A protein surface made mostly of loops poses a mixed chemical problem: greasy side chains lie beside polar backbone groups and charged lysines, and a binder must compensate for the water it displaces. The site here is such a surface, on a flavodoxin-like domain-containing protein from Spirochaetales, and the binder is a helical miniprotein of 65 residues. All structures and binding outcomes below are computed, not measured.

Target sequence: MRVVLLHFLSAENGKHSSILKKLSDAASKNGHQVDVVSGTRDTDSFRITPYEYVAVVCPCTGIIGGKISAKVSEVLENSGSVSGKKGCALVVKSGLSAQKTSRNLMRAMEKEGMVIDYFDVIENADHAAYVGKKIG

Starting binder: SELEEMSEEEFYRRLEEIIEEHLEQGGSIKEFRKQAQEEAKTDDPIERAAYKKILDHLEKNYANQ

A model of the two together, with the target as the first chain:
Amino acid sequence: MRVVLLHFLSAENGKHSSILKKLSDAASKNGHQVDVVSGTRDTDSFRITPYEYVAVVCPCTGIIGGKISAKVSEVLENSGSVSGKKGCALVVKSGLSAQKTSRNLMRAMEKEGMVIDYFDVIENADHAAYVGKKIG
Amino acid sequence: SELEEMSEEEFYRRLEEIIEEHLEQGGSIKEFRKQAQEEAKTDDPIERAAYKKILDHLEKNYANQ
């Protein structure tokens, strides 16, 4: 399956980089063609239409968490149609309440018409290796 | 919610981990307090109560920083 990991994580954060690599490696080992795309830096020519599955990967922001970047909705709206596409909502755990962040991510994806088949809160790179097996 | 179900012991243990991580990344207690004050302006009363506990904790344990 052709899969995109569309992430809103920081390249300067080593934990985030490790999580992205583990997600990509595990999904690729399951036979998927996996592209890793930054929603903040790689969107000039990004087209979402060719991908059969979209994993959205977000950080928790704030000391408590619960917020997602407005960039998530912007990219999903402006990179081609995502309506009816299958995907998963993945949040990297930080702060005191990752559950609110996860709910808000799922709401943003569903508002764009995506069909969410999996969601999780990723605690670390070892957990990300497990989560990557669920992608696709 | 996670905040409502979290014991006080677990809340402060995780808060200390978050503070320690902020300091290791080069942040200051003054910056952390300012961020908590700004985020405490949330519409969610459960979150406001949590921020009040955070700010009280900083006042008690990190005064003058």
């Amino acid at each position: 399956m052709r899969v995109v990991l569309l992430h809103f994580l920081s390249a300067e954060n080593g934990k985030h980089s490790s999580i992205l690599k583990k997600l990509s490696d595990a999904a690729s080992k399951n036979g998927h063609q996996v592209d890793v795309v930054s929603g903040t830096r790689d969107t000039d020519s990004f087209r979402i239409t060719p991908y059969e599955y979209v994993a959205v990967v977000c950080p928790c922001t704030g000391i408590i968490g619960g917020k997602i970047s407005a960039k998530v909705s912007e990219v999903l709206e402006n990179s081609g149609s995502v309506s009816g596409k299958k995907g998963c909502a993945l949040v990297v755990k930080s702060g005191l309440s990752a559950q609110k962040t996860s709910r808000n991510l799922m709401r943003a994806m569903e508002k764009e018409g995506m069909v969410i088949d999996y969601f999780d809160v990723i605690e670390n790179a070892d957990h990300a290796a497990y989560v990557g097996k669920k992608i696709g | 919610s996670e905040l409502e179900e979290m014991s006080e012991e677990e809340f402060y243990r995780r808060l200390e981990e978050i503070i320690e991580e902020h300091l290791e990344q080069g942040g200051s207690i003054k910056e952390f307090r300012k961020q908590a004050q700004e985020e405490a302006k949330t519409d969610d009363p459960i979150e406001r109560a949590a921020y009040k506990k955070i700010l009280d904790h900083l006042e008690k344990n990190y005064a003058n920083q």

Mutations are always in the binder, and each variant is made from and compared with the parent, the best design so far.

## Variant 1

Glutamate 47 to lysine, alanine 50 to isoleucine and tyrosine 51 to glutamine alter helix 3. Glu47 forms a salt bridge with target Lys100, Ala50 grazes target Ile64, and Tyr51 rests against Ile64 and hydrogen-bonds to its backbone. The variant is a poorer predicted binder, with no reliable placement. Repulsion between the new lysine and Lys100 may contribute.

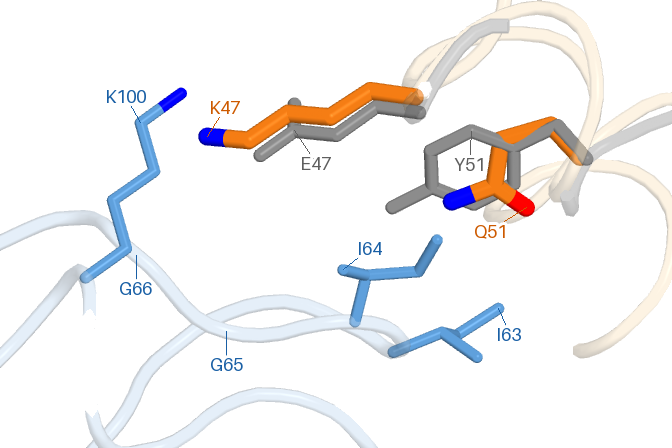
Glutamate 47 to lysine and tyrosine 51 to glutamine, overlaid on the parent's pose near target Ile64 and Lys100, with old side chains gray, new ones orange and target residues blue. Throughout, dashed lines are the polar contacts of just the one model drawn; only those that persist from model to model count as bonds in the text.

## Variant 2

The mutations are phenylalanine 11 to valine, glutamine 35 to phenylalanine and glutamate 47 to glutamine. The old residues meet target Leu96, Ile63 and Lys100, respectively. This combination underperforms badly in silico. Its pose is uncertain, but reduced hydrophobic cover and a lost charge pair are plausible costs.

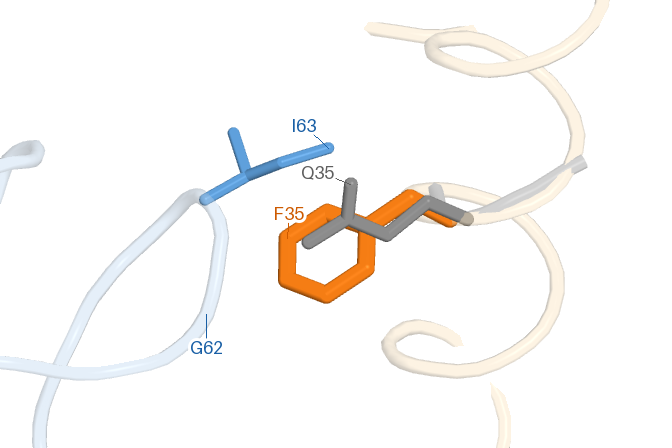
Glutamine 35 to phenylalanine, overlaid on the parent's pose near target Gly62 and Ile63.

## Variant 3

Glutamate 47 to tryptophan and tyrosine 51 to phenylalanine replace the partners of target Lys100 and Ile64, while isoleucine 54 to valine shortens a residue skimming target Ile63, Ile64 and Leu96. The variant comes out behind in the prediction. No dependable pose emerges, perhaps because the salt-bridging carboxylate and the tyrosine hydroxyl are both gone.

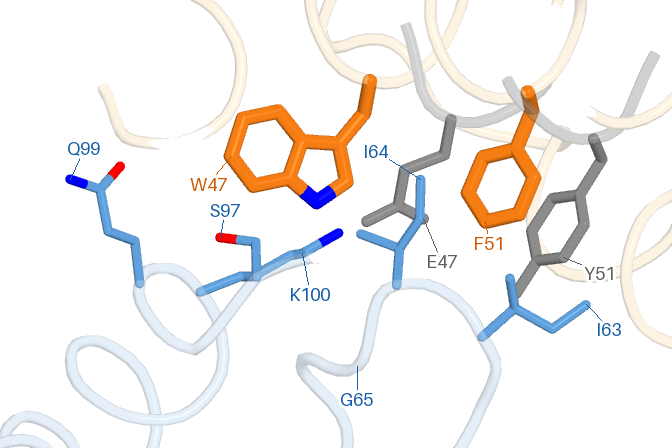
Glutamate 47 to tryptophan and tyrosine 51 to phenylalanine, near target Ile64 and Lys100.

## Variant 4

Glutamine 25 to leucine accompanies glutamine 35 to methionine and tyrosine 51 to leucine. Gln25 has no lasting target contact, Gln35 lies against target Ile63, and Tyr51 engages target Ile64. The result is a better predicted binder and becomes the parent.

Met35 covers target Gly62 as well as Ile63, while Leu25 finds no steady partner. Leu51 keeps the Ile64 packing without the backbone hydrogen bond, and binder Glu39 gains a bond to that backbone. The loop may sit more snugly, though no single mutation can be credited.

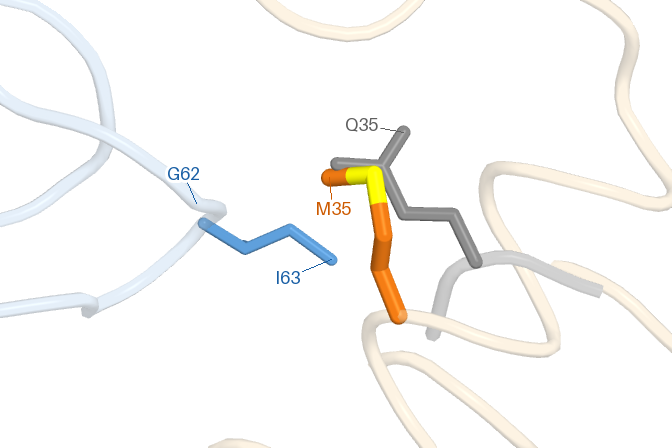
Glutamine 35 to methionine, beside target Gly62 and Ile63.

## Variant 5

Glutamate 39 to histidine changes a helix 2 residue that touches target Gly62 and Ile63 and hydrogen-bonds to the backbone of Ile63, Ile64 and Gly65. The mutation is predicted to be severely damaging, leaving the binder's position unresolved. A carboxylate can accept bonds from several backbone amides at once, which histidine probably cannot reproduce.

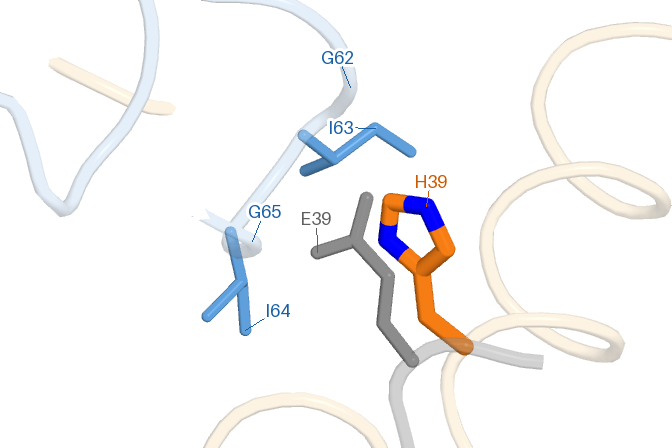
Glutamate 39 to histidine, at the target loop from Gly62 to Gly65.

## Variant 6

Glutamate 21 to serine shortens a helix 1 residue that only brushes target Ser94. The change is predicted to be tolerated, without a gain, so the parent stays. Ser21 makes no persistent contact, and there is apparently little to lose here in this parent.

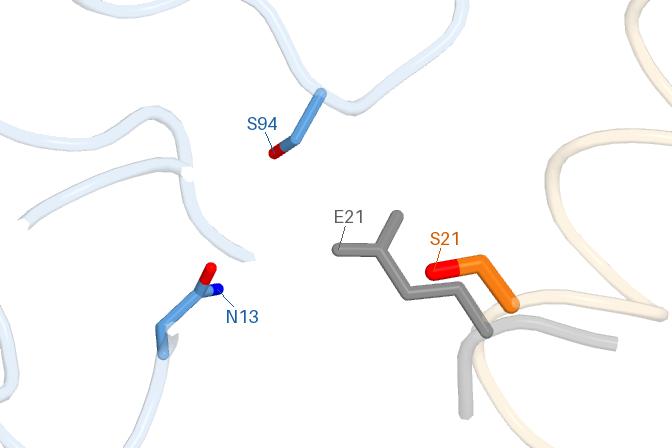
Glutamate 21 to serine, near target Asn13 and Ser94.

## Variant 7

Isoleucine 18 to asparagine is paired with methionine 35 to glutamine. Ile18, in helix 1, sits against target Gly95 and Leu96, and Met35 against target Gly62 and Ile63. The pair outperforms the parent in silico and is carried forward.

Asn18 retains only Gly95 and Gln35 only Ile63. Binder Glu2 loses its packing against target Ser97, and binder Arg14 its hydrogen bond to the Gly95 backbone. These losses do not explain the gain, although a polar amide may suit the exposed backbone around a glycine.

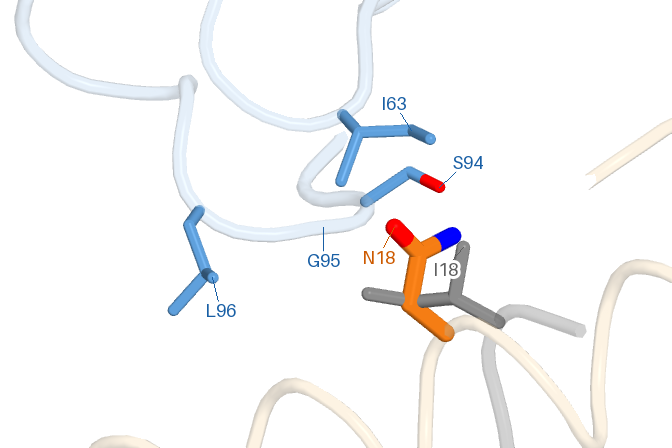
Isoleucine 18 to asparagine, beside target Gly95 and Leu96.

## Variant 8

This variant combines glutamate 2 to tyrosine, glutamate 39 to leucine and leucine 51 to tryptophan. Glu2 touches target Gln99, Glu39 bonds to the target backbone from Ile63 to Gly65, and Leu51 contacts Ile64. It comes out far behind in the prediction and cannot be placed reliably. Leucine's inability to replace the Glu39 hydrogen bonds is one likely factor.

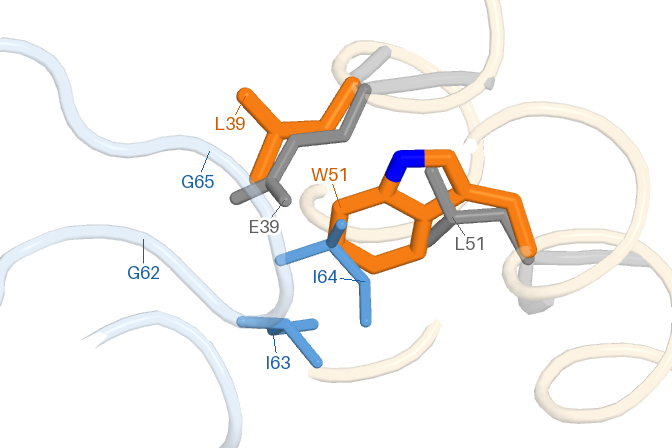
Glutamate 39 to leucine and leucine 51 to tryptophan, overlaid on the parent's pose at target Gly62 to Gly65.

## Variant 9

Glutamate 2 to leucine, leucine 3 to tyrosine and isoleucine 54 to tyrosine come together. Glu2 meets target Gln99, while Leu3 and Ile54 both lean on target Ile64. A much poorer predicted binder results, with no trustworthy pose. The aromatic rings may crowd Ile64.

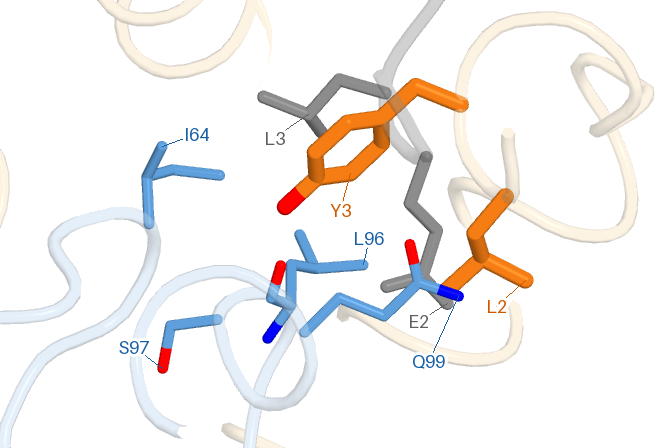
Leucine 3 to tyrosine and glutamate 2 to leucine, overlaid on the parent's pose near target Ile64 and Gln99.

## Variant 10

Leucine 51 to tyrosine restores the starting residue where leucine contacts target Ile64. The reversal is predicted to be highly damaging, and no clear binding mode remains. Since tyrosine fits in the starting design, its bulk may be a problem only alongside the mutations acquired since.

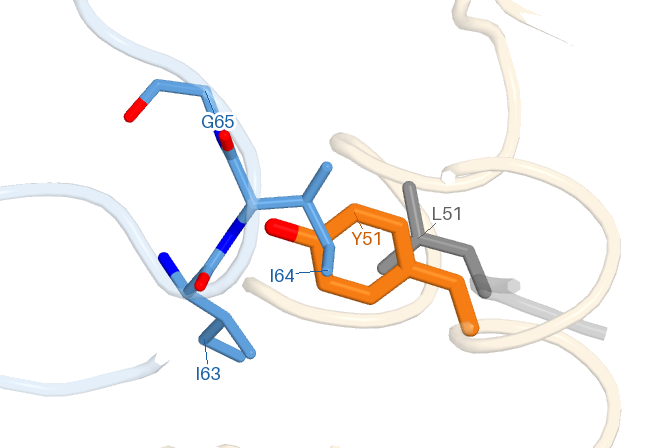
Leucine 51 to tyrosine, overlaid on the parent's pose near target Ile64.

## Variant 11

Phenylalanine 11 to leucine and leucine 25 to phenylalanine change helix 1 residues that, in this parent, touch target Leu96 and Asn13, respectively. The variant underperforms in silico. Both contacts survive, but binder Glu21 loses a salt bridge that the parent makes with target Lys15, possibly through a small shift of the helix.

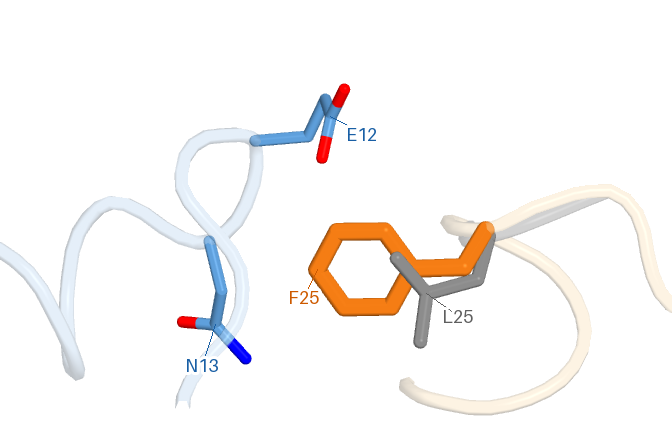
Leucine 25 to phenylalanine near target Glu12 and Asn13, with the parent overlaid on the new pose.

## Variant 12

The mutations are glutamate 21 to isoleucine, leucine 25 to alanine and alanine 50 to lysine. Glu21 pairs with target Lys15 and hydrogen-bonds to target Ser94, Leu25 meets target Asn13, and Ala50 grazes target Ile64. In the prediction, the variant falls far behind. Ile21 and Ala25 hold no steady contacts and Lys50 adds little, suggesting that this end of helix 1 loses its grip.

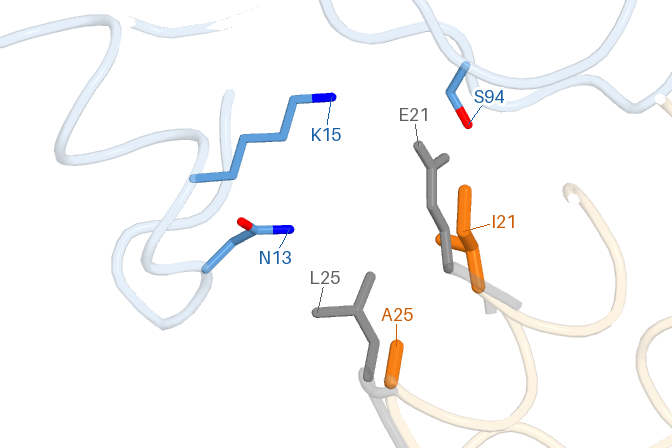
Glutamate 21 to isoleucine and leucine 25 to alanine, near target Asn13, Lys15 and Ser94.

## Variant 13

Glutamate 2 to aspartate, glutamine 35 to arginine and glutamate 39 to glutamine alter the respective partners of target Gln99, Ile63 and the Gly62 to Gly65 loop. This is a far poorer predicted binder. Asp2 hydrogen-bonds to target Ser97 and Gln99, but Arg35 scarcely reaches Ile63. Gln39 keeps the bonds to the Ile63 and Ile64 backbone and misses Gly65, so a neutral amide may anchor the loop less well.

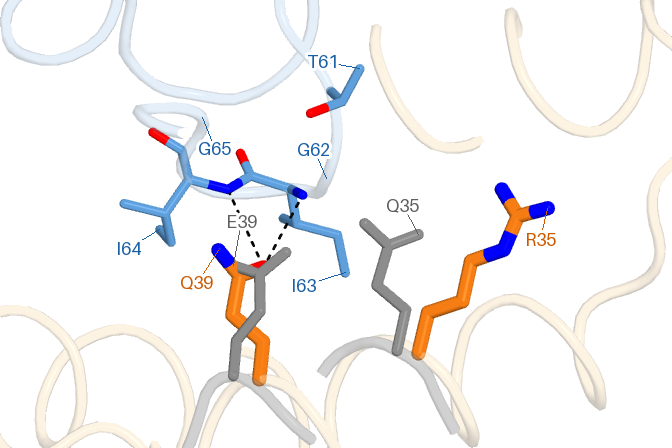
Glutamate 39 to glutamine and glutamine 35 to arginine, along target Thr61 to Gly65.

## Variant 14

Glutamine 35 to methionine, alone this time, changes a neighbor of target Ile63. It comes out level in the prediction and is not kept. Met35 still covers Ile63, and binder Glu2 gains contacts with target Lys93 and Ser97 as binder Glu21 loses its bridge to target Lys15. The tie suggests that Asn18 accounts for the gain in variant 7.

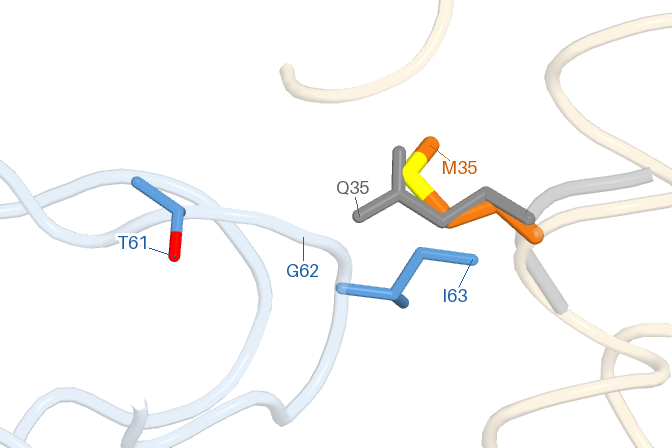
Glutamine 35 to methionine, beside target Thr61, Gly62 and Ile63.

## Variant 15

Glutamate 2 to arginine joins glutamate 47 to asparagine. Glu2 touches target Gln99, while Glu47 lies against target Ile64 and pairs with target Lys100. The variant underperforms by a wide margin in silico. Arg2 merely brushes target Arg103, and Asn47 keeps Ile64 but loses the salt bridge. Making the binder more positive probably suits this basic patch poorly.

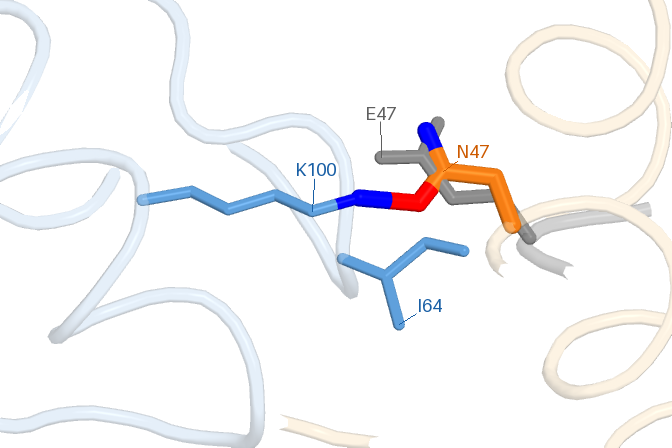
Glutamate 47 to asparagine, near target Ile64 and Lys100.

## Variant 16

Threonine 42 to isoleucine changes a loop residue with no stable target contact. The mutation is predicted to be advantageous and gives the new parent. Ile42 has no steady partner either. Binder Glu2 gains packing against target Ser97 and hydrogen bonds to the backbone of target Ala98 and Gln99, while binder Leu3 and Leu51 release target Ile64 and binder Glu21 loses its salt bridge. The effect is presumably indirect, perhaps through the loop's shape.

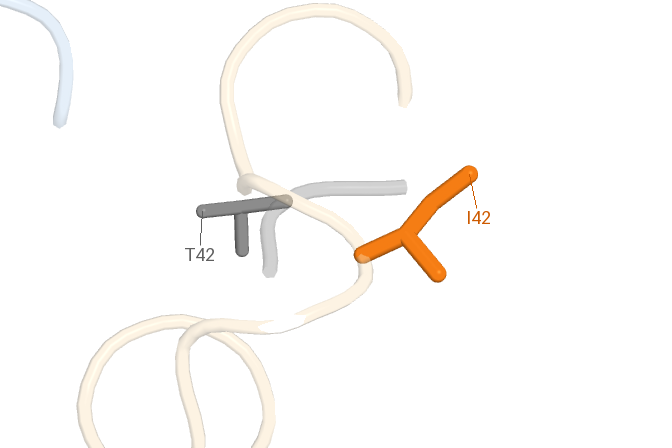
Threonine 42 to isoleucine, with the parent overlaid on the new pose and no target residue close enough to draw.

## Variant 17

Glutamate 2 to asparagine replaces the residue now lying along target Ser97 to Gln99. The variant comes out behind in the prediction. Asn2 hardly reaches Gln99, and binder Arg14 slips off target Leu96. The shorter, neutral side chain seems unable to sustain the backbone hydrogen bonds.

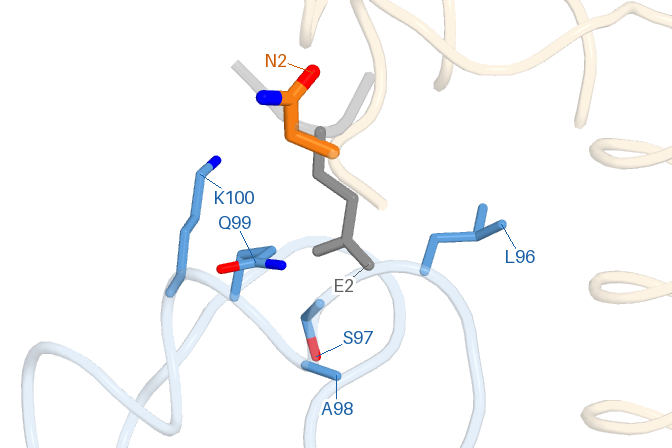
Glutamate 2 to asparagine, near target Ser97, Ala98 and Gln99.

## Variant 18

Alanine 36 to isoleucine enlarges a helix 2 residue in light contact with target Ile63 and Ile64. It is predicted to be strongly damaging. Ile36 packs against both and binder Glu21 regains target Lys15, but binder Arg14, Glu39 and Ile54 lose packing with target Lys93, Gly65 and Leu96, respectively. The added bulk may act as a wedge.

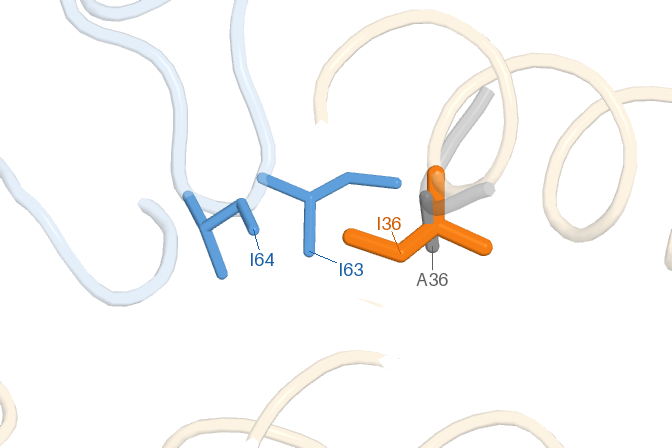
Alanine 36 to isoleucine, beside target Ile63 and Ile64.

## The resulting design

Variant 16 is the best overall, a far better predicted binder than the start, with a confidently modelled interface. It carries isoleucine 18 to asparagine, glutamine 25 to leucine, threonine 42 to isoleucine and tyrosine 51 to leucine.

Final binder: SELEEMSEEEFYRRLEENIEEHLELGGSIKEFRKQAQEEAKIDDPIERAALKKILDHLEKNYANQ

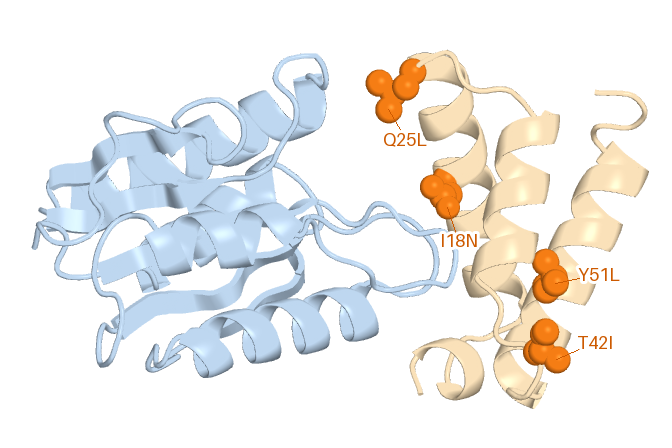
The final complex, with the target pale blue, the binder pale orange and side chains that differ from the start as orange spheres.

## What this target wants

The predictions favor glutamates placed around a hydrophobic center. Binder Glu39 holds the target backbone from Ile63 to Gly65, Glu47 pairs with target Lys100, and Glu2 bonds to the backbone of target Ala98 and Gln99. Every variant replacing one of them falls behind, although Glu47 is never changed alone. Binder Glu21 bonds to target Ser94, but serine is tolerated there in an earlier parent.

In the center, binder Met6, Phe11 and Ile54 give target Leu96 nonpolar cover, while binder Phe32 and a glutamine or methionine at 35 cover target Ile63. The predictions also prefer asparagine at 18, facing target Gly95, isoleucine at 42, and leucine over tyrosine at 51, though the last two make no steady target contact in the final model.

They disfavor extra bulk at binder position 36, combinations that add aromatic rings around target Ile64, and the loss of negative charge facing the target's backbone amides and Lys100.